Substitutions in a minibinder against an archaeal MPN domain-containing protein

The target is an MPN domain-containing protein from Archaea.

Target sequence: MRARIYPLALGKIVKHSLTNPSREVAGLLIGQVNGQVLEIWDAVTGEQHGTTAFVHLDEAVMAEVADELLRSGSGLYIVGWYHSHPGFDVFLSPTDVETQRRYQMMFPKAVALVIDPVEYSRTRKISSLRFKIFRINKQGRVVAVPTSIGVHRNKLIESTIKALETLDIRHIIDVDSNAAQKRVLEGMGIIKRRGGGEEQQEAPEGMTGNQTRSIYGARLFERAKKILRNPKKQ

Starting minibinder sequence: MSKDEKELIEIFETLVSQDEIDVISLEMMKKYGKKKVSDKLINEKISVFEGNISLIEQVIAMYNSDEAKVLLKKAKKALKKVEALL

Predicted complex (target, then binder):
């Protein structure tokens, strides 16, 4: 399995990790599995516990994110978590390993992203970004997941638009940063009542199948129907 | 394995994985969420899962695929789990 992280997600993680250089921050990775690639399209956060060497999100935040993703019909879901190690390098601590085991019990393909933003904060060069993506293998050992940046132009544009439209979550990194980011996005007209708000109204009766699927899921379902209706001879 | 059978298996590996994830999400929302999980949302997912099962059964009927039989077991397990949330 390989990972692909998109610039919106990486940018949010970097920004969040820089908000307080004296504490760890944490959040959720939002994306999908597409064949052998785990795609990370967005990153989100919420209320956090702890200000010491370990921090983790409240399960109520995870449930709220899952609810908004399901209601959006995007086909995106929680694919893992991230946290920062400011100034002490990228690895999974014993506590991080226990957290990652819990994620993998829920989502077998789930990953952990660890970032150390300190060198980047000093140099402001992208080459100074230190992050890795990890998971636990069948032998119970921590392994690095091969990782690339999503740079295909059309896919990048699509993933950015979809991430900005799909999640109407106002939780980001802390109260002051969240308020500022929200005001910018609202001022640009990018965020409004997306996903769950006014669209909590139920679909009309008699609608089934493809309406409740993501666009990608609906396309795959229709492709399968087409193949089954017109099988090739060989 | 024919090209068509291979493509169908890849499609349903994706769609069944999405069904399994939707179950996990709904279970998490019910256990930890602040809002009640509506029966309408659950029934919409049941319809999606039933649609996938129907087409996987056609794949089995057409190709006698062992891979599709494994996917059918996973899809039916996911359906039972989401039905239990009603």
């Amino acid at each position: 399995m390989r990972a692909r992280i998109y610039p919106l997600a990486l940018g949010k993680i970097v920004k969040h990790s820089l908000t307080n250089p004296s504490r760890e921050v944490a959040g959720l990775l939002i994306g999908q599995v597409n064949g052998q690639v785990l795609e990370i399209w967005d990153a989100v956060t919420g209320e956090q516990h702890g200000t010491t060497a370990f921090v983790h999100l409240d399960e109520a935040v995870m449930a709220e994110v899952a609810d908004e993703l399901l209601r959006s019909g995007s086909g995106l879901y929680i694919v893992g978590w991230y946290h920062s190690h400011p100034g002490f390098d990228v690895f999974l601590s014993p506590t991080d390993v226990e957290t990652q085991r819990r994620y993998q019990m829920m989502f077998p393909k789930a990953v952990a992203l660890v970032i150390d933003p300190v060198e980047y904060s000093r140099t402001r060069k992208i080459s100074s970004l230190r992050f890795k993506i990890f998971r636990i293998n069948k032998q119970g050992r921590v392994v690095a997941v091969p990782t690339s940046i999503g740079v295909h132009r059309n896919k990048l544009i699509e993933s950015t638009i979809k991430a900005l439209e799909t999640l109407d979550i106002r939780h980001i990194i802390d109260v002051d940063s969240n308020a500022a980011q929200k005001r910018v996005l609202e001022g640009m007209g990018i965020i409004k009542r997306r996903g769950g708000g006014e669209e909590q109204q139920e679909a009309p009766e008699g609608m089934t199948g493809n309406q409740t699927r993501s666009i990608y899921g609906a396309r795959l379902f229709e492709r399968a129907k087409k193949i089954l209706r017109n099988p090739k001879k060989q | 394995m024919s090209k068509d059978e291979k493509e169908l298996i890849e499609i349903f590996e994706t769609l069944v994985s999405q069904d399994e994830i939707d179950v996990i999400s709904l279970e998490m929302m019910k256990k930890y969420g602040k809002k009640k999980v509506s029966d309408k949302l659950i029934n919409e997912k049941i319809s999606v899962f039933e649609g996938n099962i129907s087409l996987i059964e056609q794949v089995i009927a057409m190709y006698n695929s062992d891979e599709a039989k494994v996917l059918l077991k996973k899809a039916k397990k996911a359906l039972k789990k989401v039905e239990a949330l009603l």

All structures here are predicted, and every verdict on binding is computed from their interfaces rather than measured.

1. The first candidate carries E44Y, in the binder's second helix, where Glu44 rests against Thr212 of the target. It ranks far worse than the starting design. The variant cannot be placed on the target with confidence, so there are no new contacts to interpret, and poor accommodation of the large ring is only a guess. The starting sequence remains the working design.

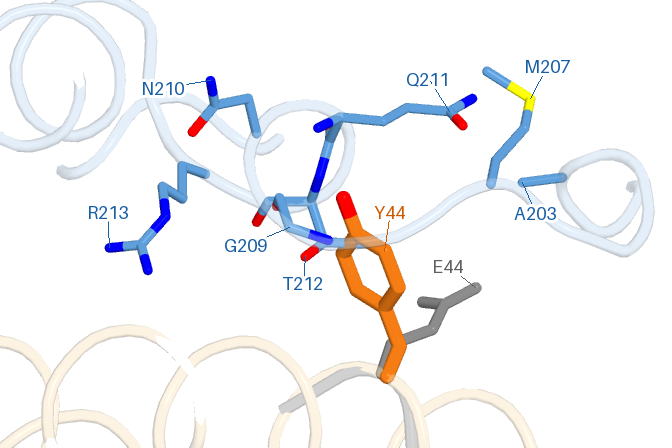
E44Y laid onto the earlier design's pose near target Gly209, Thr212 and Arg213, with the old side chain gray, the new one orange and target residues blue. Only one of the repeated predictions is pictured each time, with dashes for its possible hydrogen bonds; the text follows the consensus of the predictions, so the two can differ.

2. M62R changes a methionine late in the second helix that touches target Leu228 and Pro231. Predicted affinity is essentially unchanged. The arginine keeps both contacts and adds a hydrogen bond to the Leu228 backbone, while binder Asp4 loses its bond to the backbone of target Lys232. Gain and loss may simply cancel, and the substitution is not adopted.

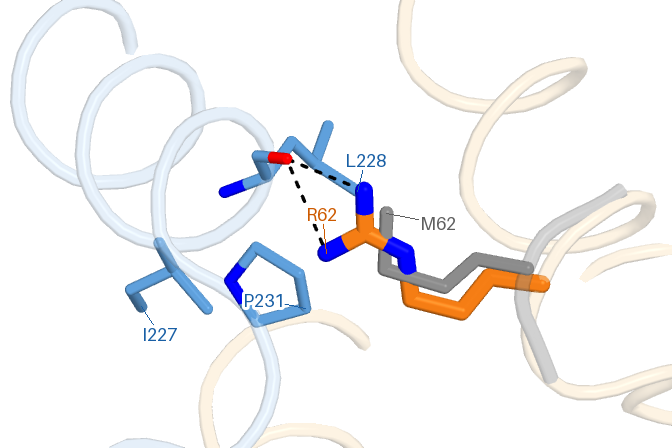
M62R beside target Ile227, Leu228 and Pro231.

3. In the first helix, I24V trims an isoleucine that lies against target Met106 and Phe107. The substitution is predicted to be tolerated, with no real change in rank. Valine reaches the same two partners, which suggests that the extra carbon of isoleucine contributes little. The working design keeps Ile24.

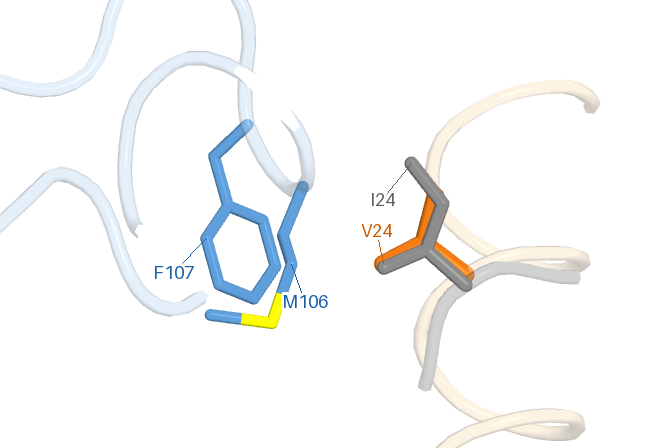
I24V with target Met106 and Phe107.

4. S25L/N52D alters both interface helices: Ser25 only grazes target Ala66, and Asn52 hydrogen-bonds to target Arg213. This candidate is inferior by the score. Leu25 now meets target Ala66, Leu69, Leu70 and Tyr77, and Asp52 forms a salt bridge with Arg213. However, binder Met28 loses target Ala63, and binder Met29 loses Leu70. The leucine may gain its contacts at its neighbours' expense, though the aspartate could also be responsible. Neither is kept.

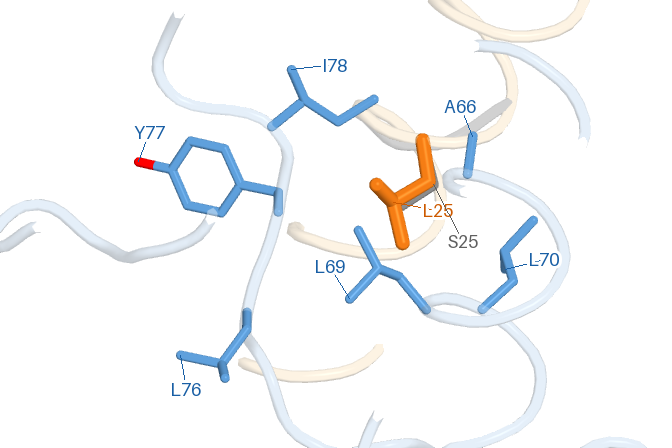
S25L among target Ala66, Leu69, Leu70 and Tyr77, with the old binder laid onto the new pose.

5. L8R/E44D replaces a first-helix leucine that sits against target Ala224, Ile227 and Leu228, and shortens the glutamate next to target Thr212. The pair is predicted to destabilize the complex. Neither new residue holds a steady contact and the pose shifts. Binder Asp4 lets go of target Ile227 and Lys232, and binder Glu7 loses its salt bridge to target Arg223. Putting a charge on a hydrophobic patch is a plausible cause, but the two substitutions are not tested separately.

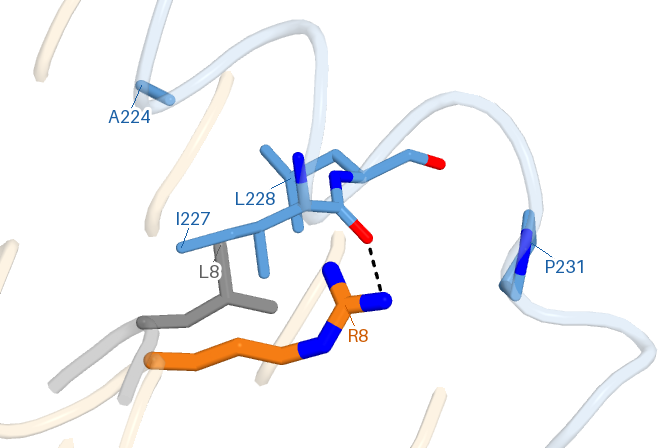
L8R facing target Ala224, Ile227, Leu228 and Pro231.

6. V82L lies in the third helix, where Val82 has no lasting contact with the target. Predicted affinity rises. Leu82 has no such contact either, so the interface does not explain the gain. Leucine favours helices more than valine does and might improve the binder's own packing. V82L enters the working design.

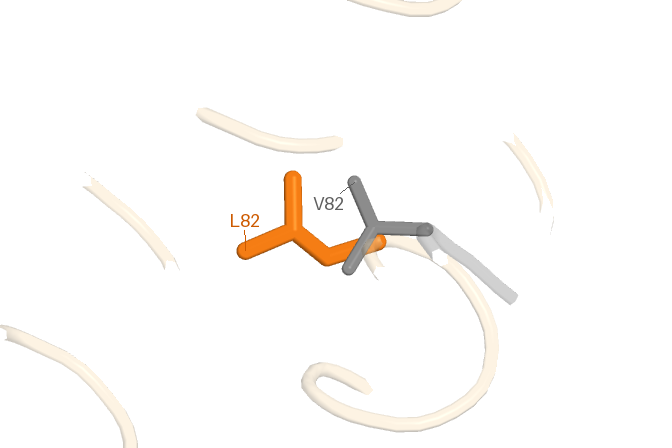
V82L, with no target residue near enough to be drawn.

7. E44K reverses the charge of Glu44, which has no steady target partner in the present working design. The candidate ranks worse, even though Lys44 reaches target Thr212. The contacts do not account for this. A positive charge may be unwelcome near target Arg213, but that alone would not explain the tyrosine result, so shape could matter too. Glu44 stays.

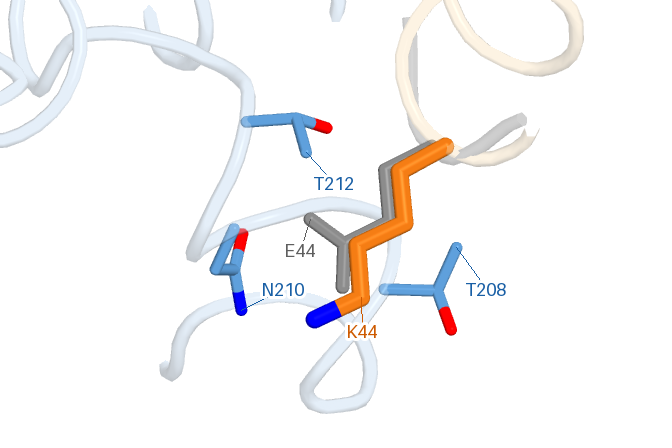
E44K near target Thr208, Asn210 and Thr212.

8. Further along the second helix, Q58M replaces a glutamine that leans on target Leu228. The substitution is predicted to be damaging. Met58 still touches Leu228, and binder Leu41 gains a contact with target Leu70, so no lost interaction explains the result. Perhaps a polar tip suits this position even with a hydrophobic partner alongside. Gln58 is retained.

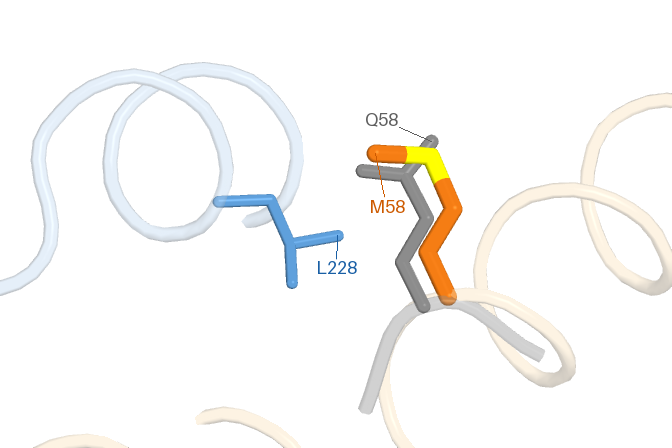
Q58M next to target Leu228.

9. I24M/L55V changes Ile24, now touching target Phe107, and the second-helix Leu55, which spans target Phe221, Lys225 and Leu228. Predicted affinity falls. Met24 reaches target Met106 as well as Phe107, but Val55 keeps only Phe221, and binder Gln58 comes away from Leu228. Valine appears too short to cover this face of the target helix, although a cost from Met24 cannot be excluded. Both are dropped.

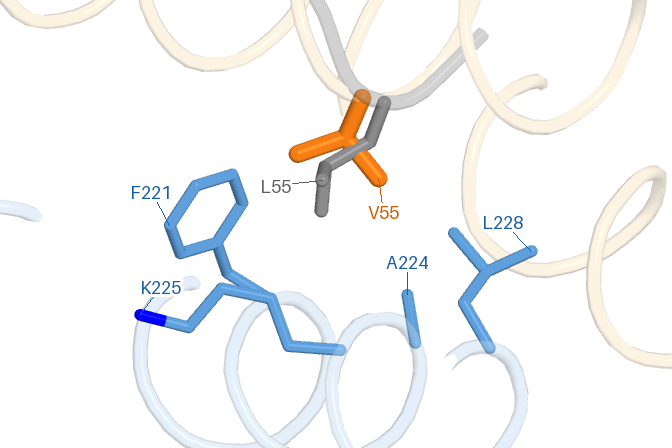
L55V opposite target Phe221, Ala224, Lys225 and Leu228.

10. Y32F/N64G removes the hydroxyl from Tyr32, which lies against target Glu59, and the side chain from Asn64, a loop residue with no steady target contact. By the score, the result is inferior to the working design. Phe32 still meets Glu59 and Gly64 gains no partner, leaving the contacts uninformative. A less polar ring beside a carboxylate, a more flexible loop, or both might be to blame.

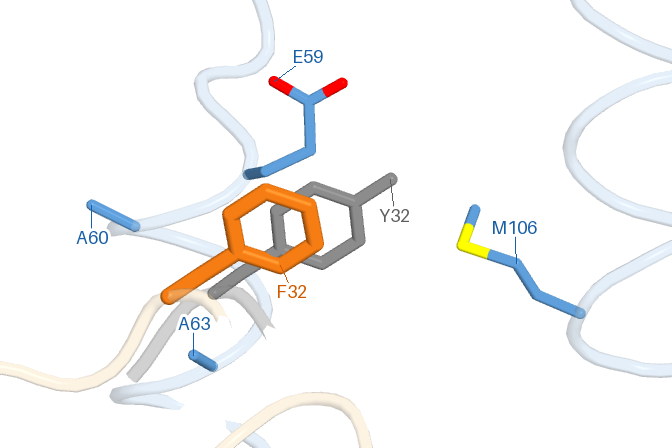
Y32F with target Glu59, Ala60, Ala63 and Met106.

11. I11M/L55Y changes two residues facing the same target helix: Ile11 touches its Leu220, Arg223 and Ala224, and Leu55 its Phe221, Lys225 and Leu228. Together they are predicted to destabilize the complex severely. Met11 trades Leu220 for target Ile227, while Tyr55 keeps the leucine's partners. This surface may need a close match of shape that the longer methionine or the bulkier tyrosine upsets. The working design is unchanged.

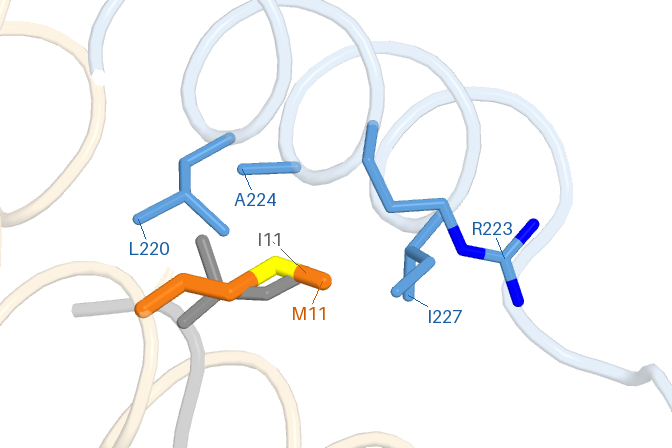
I11M against target Leu220, Arg223, Ala224 and Ile227.

12. K35Y sits in the loop between the binder's first two helices, where Lys35 now only brushes target Asp67. The candidate ranks level with the working design. Tyr35 nevertheless contacts target Gln201, Glu202, Ala203, Pro204 and Met207, and the backbones of binder Met29, Lys30 and Gly33 hydrogen-bond to target Gln200. That region of the target is rich in glycine and glutamate and may be flexible, which could make contacts with it worth little. Lys35 is kept.

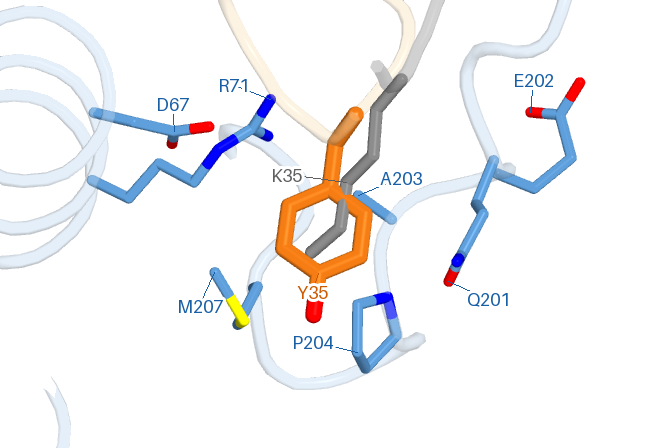
K35Y with target Asp67, Gln201 to Pro204 and Met207, the old binder laid onto the new pose.

13. V48N/L55F alters two second-helix residues. Val48 touches target Thr212 and Arg213, with a backbone hydrogen bond to the latter, and Leu55 lies across target Phe221, Lys225 and Leu228. The combination is predicted to be damaging and is set aside. Asn48 hydrogen-bonds to Thr212 and keeps the Arg213 interactions, and Phe55 retains the leucine's partners. The new bond may not repay the cost of taking an amide out of water, or a ring may fit position 55 poorly, as is also possible in candidate 11.

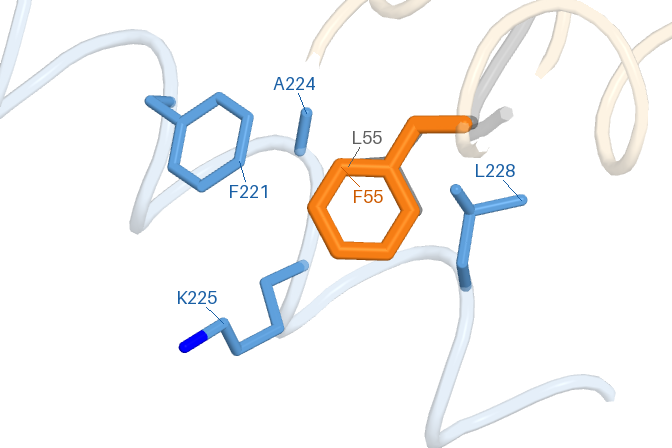
L55F beside target Phe221, Ala224, Lys225 and Leu228.

14. In E7V/S25F, the outgoing Glu7 forms a salt bridge with target Arg223 and touches Ile227, while Ser25 scarcely reaches target Ala66. Predicted affinity falls steeply. Val7 keeps Ile227 but cannot pair with the arginine. Phe25 contacts target Ala66, Leu70, Tyr77, Ile78 and Phe107, yet binder Lys45 loses Leu70. As in candidate 4, bulk at position 25 accompanies a loss elsewhere, so crowding and the missing salt bridge are both suspects. Neither substitution goes forward.

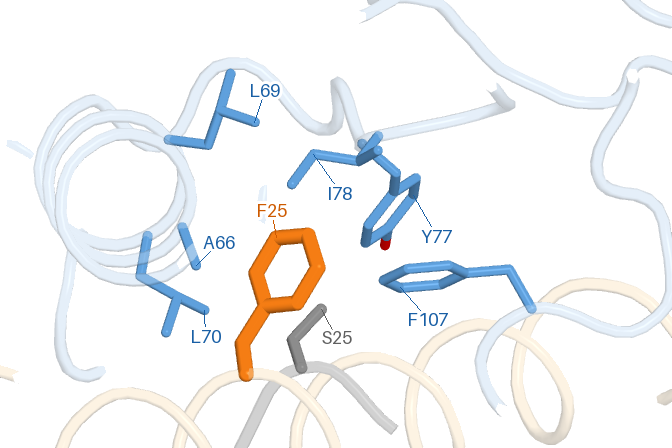
S25F among target Ala66, Leu70, Tyr77, Ile78 and Phe107.

15. I21F enlarges a first-helix residue whose only partner is Tyr77, on a target strand. The substitution is predicted to be advantageous. Phe21 keeps Tyr77 and extends to target Val33, Val79 and Phe107. Nearby, binder Thr14 hydrogen-bonds to the target Gly35 backbone, binder Ser17 bonds to target Lys109, and binder Gln18 settles against Tyr77. The ring probably fills a hydrophobic patch that isoleucine only partly covers. I21F joins V82L in the working design.

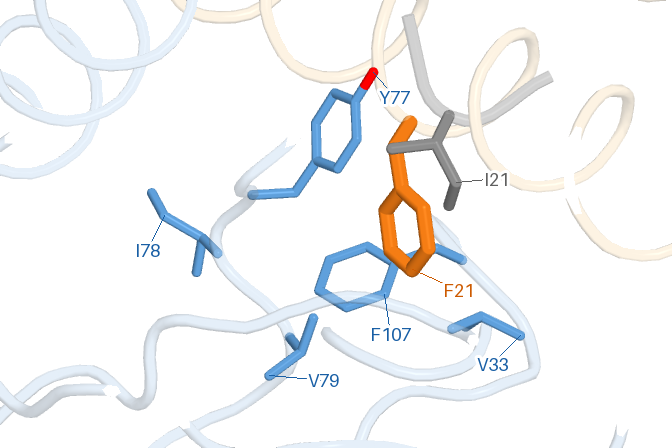
I21F with target Val33, Tyr77, Val79 and Phe107.

16. K3Q/M29Y changes Lys3, in marginal contact with target Gln234, and Met29, which lies along a target helix at Ala66, Asp67 and Leu70. This candidate ranks far worse and is discarded. Gln3 has no steady partner, and Tyr29 keeps only Asp67. A rigid ring may be unable to follow the nonpolar surface that flexible methionine covers, though the effect of K3Q is not known separately.

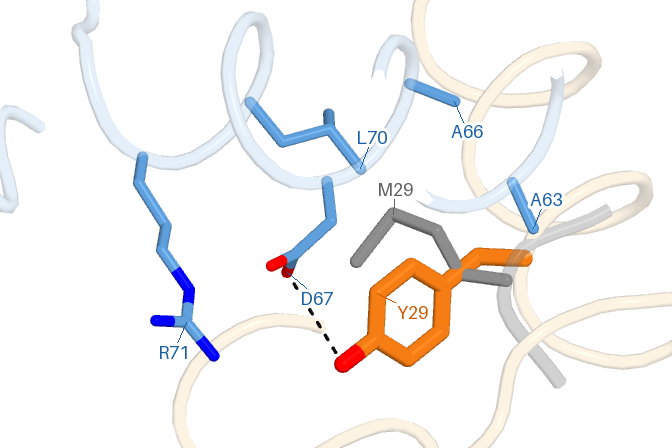
M29Y near target Ala66, Asp67, Leu70 and Arg71.

17. T14Y/M62R replaces Thr14, which touches target Leu220 and bonds to the Gly35 backbone, and Met62, which rests on target Leu228 and Pro231. The candidate is superior by the score, and both substitutions are kept. Tyr14 gives up the Gly35 bond for one to target Gln32 and lies against Gln32, Tyr216 and Leu220. Arg62 touches Leu228 and bonds to its backbone, but leaves Pro231. Binder Gln18 gains hydrogen bonds to target Gly75 and Tyr77, and binder Glu7 adds packing against target Arg223, while binder Leu15 loses Leu220 and Ser17 loses its bond to target Lys109. Since M62R alone is neutral in the starting design, the tyrosine bridging a target strand and helix is the likelier source of the gain, though it is never tested alone.

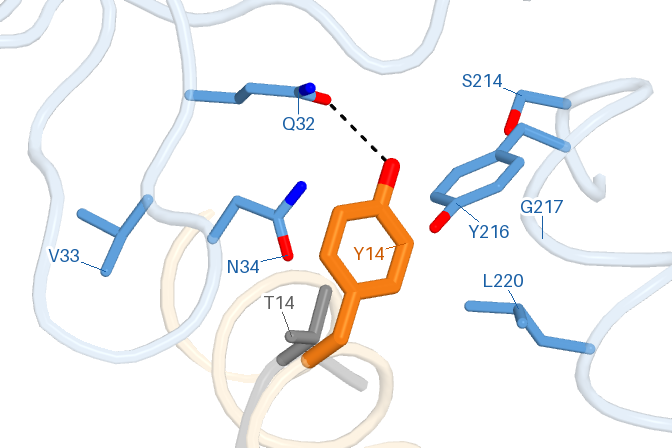
T14Y beside target Gln32, Tyr216 and Leu220.

The best design overall is this last candidate, which carries T14Y/I21F/M62R/V82L. It ranks far better than the starting design, and its interface is predicted with confidence.

Final sequence: MSKDEKELIEIFEYLVSQDEFDVISLEMMKKYGKKKVSDKLINEKISVFEGNISLIEQVIARYNSDEAKVLLKKAKKALKKLEALL

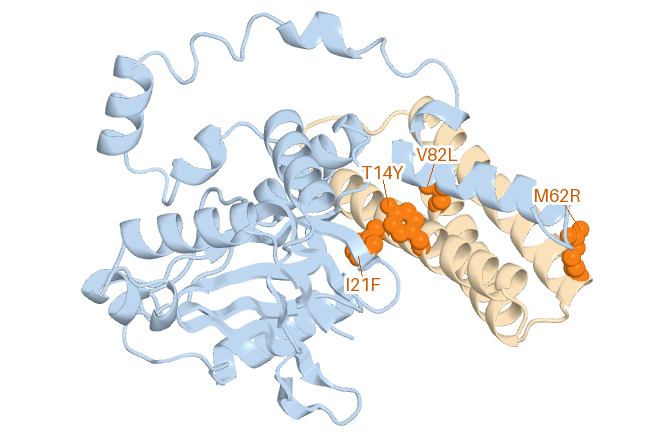
The whole final complex, with the target pale blue, the binder pale orange and the side chains of T14Y/I21F/M62R/V82L as orange spheres.

The predictions favour a binder that covers the target helix from Tyr216 to Leu228 with closely fitting hydrophobic side chains. Binder Leu8, Ile11, Phe12, Leu15, Leu55 and Val59 supply these, bordered by Glu7, which pairs with target Arg223, and by Gln58. Position 62 accepts methionine or arginine. A second nonpolar surface, around target Met62, Ala66, Leu70 and Phe107, is served by binder Leu26, Met28 and Met29, with isoleucine or valine at 24. Binder Glu44, Lys45, Val48 and Asn52 hold the region around target Thr212 and Arg213.

Aromatic rings are favoured where the binder's first helix meets the target's strands: phenylalanine at 21 against target Val33, Tyr77 and Val79, and probably tyrosine at 14, which offers both a ring and a hydrogen bond to target Gln32. Away from the interface, leucine is preferred to valine at binder position 82.

The predictions argue against tyrosine or lysine at binder position 44 and methionine at 58. Less certainly, because these are tried only in pairs, they disfavour a charge at 8, loss of the acid at 7, methionine at 11, bulk at 25, tyrosine at 29, and either a smaller or an aromatic residue at 55. Extra contacts alone are a poor guide: the candidates that add them at 25 and 35 gain nothing in predicted affinity.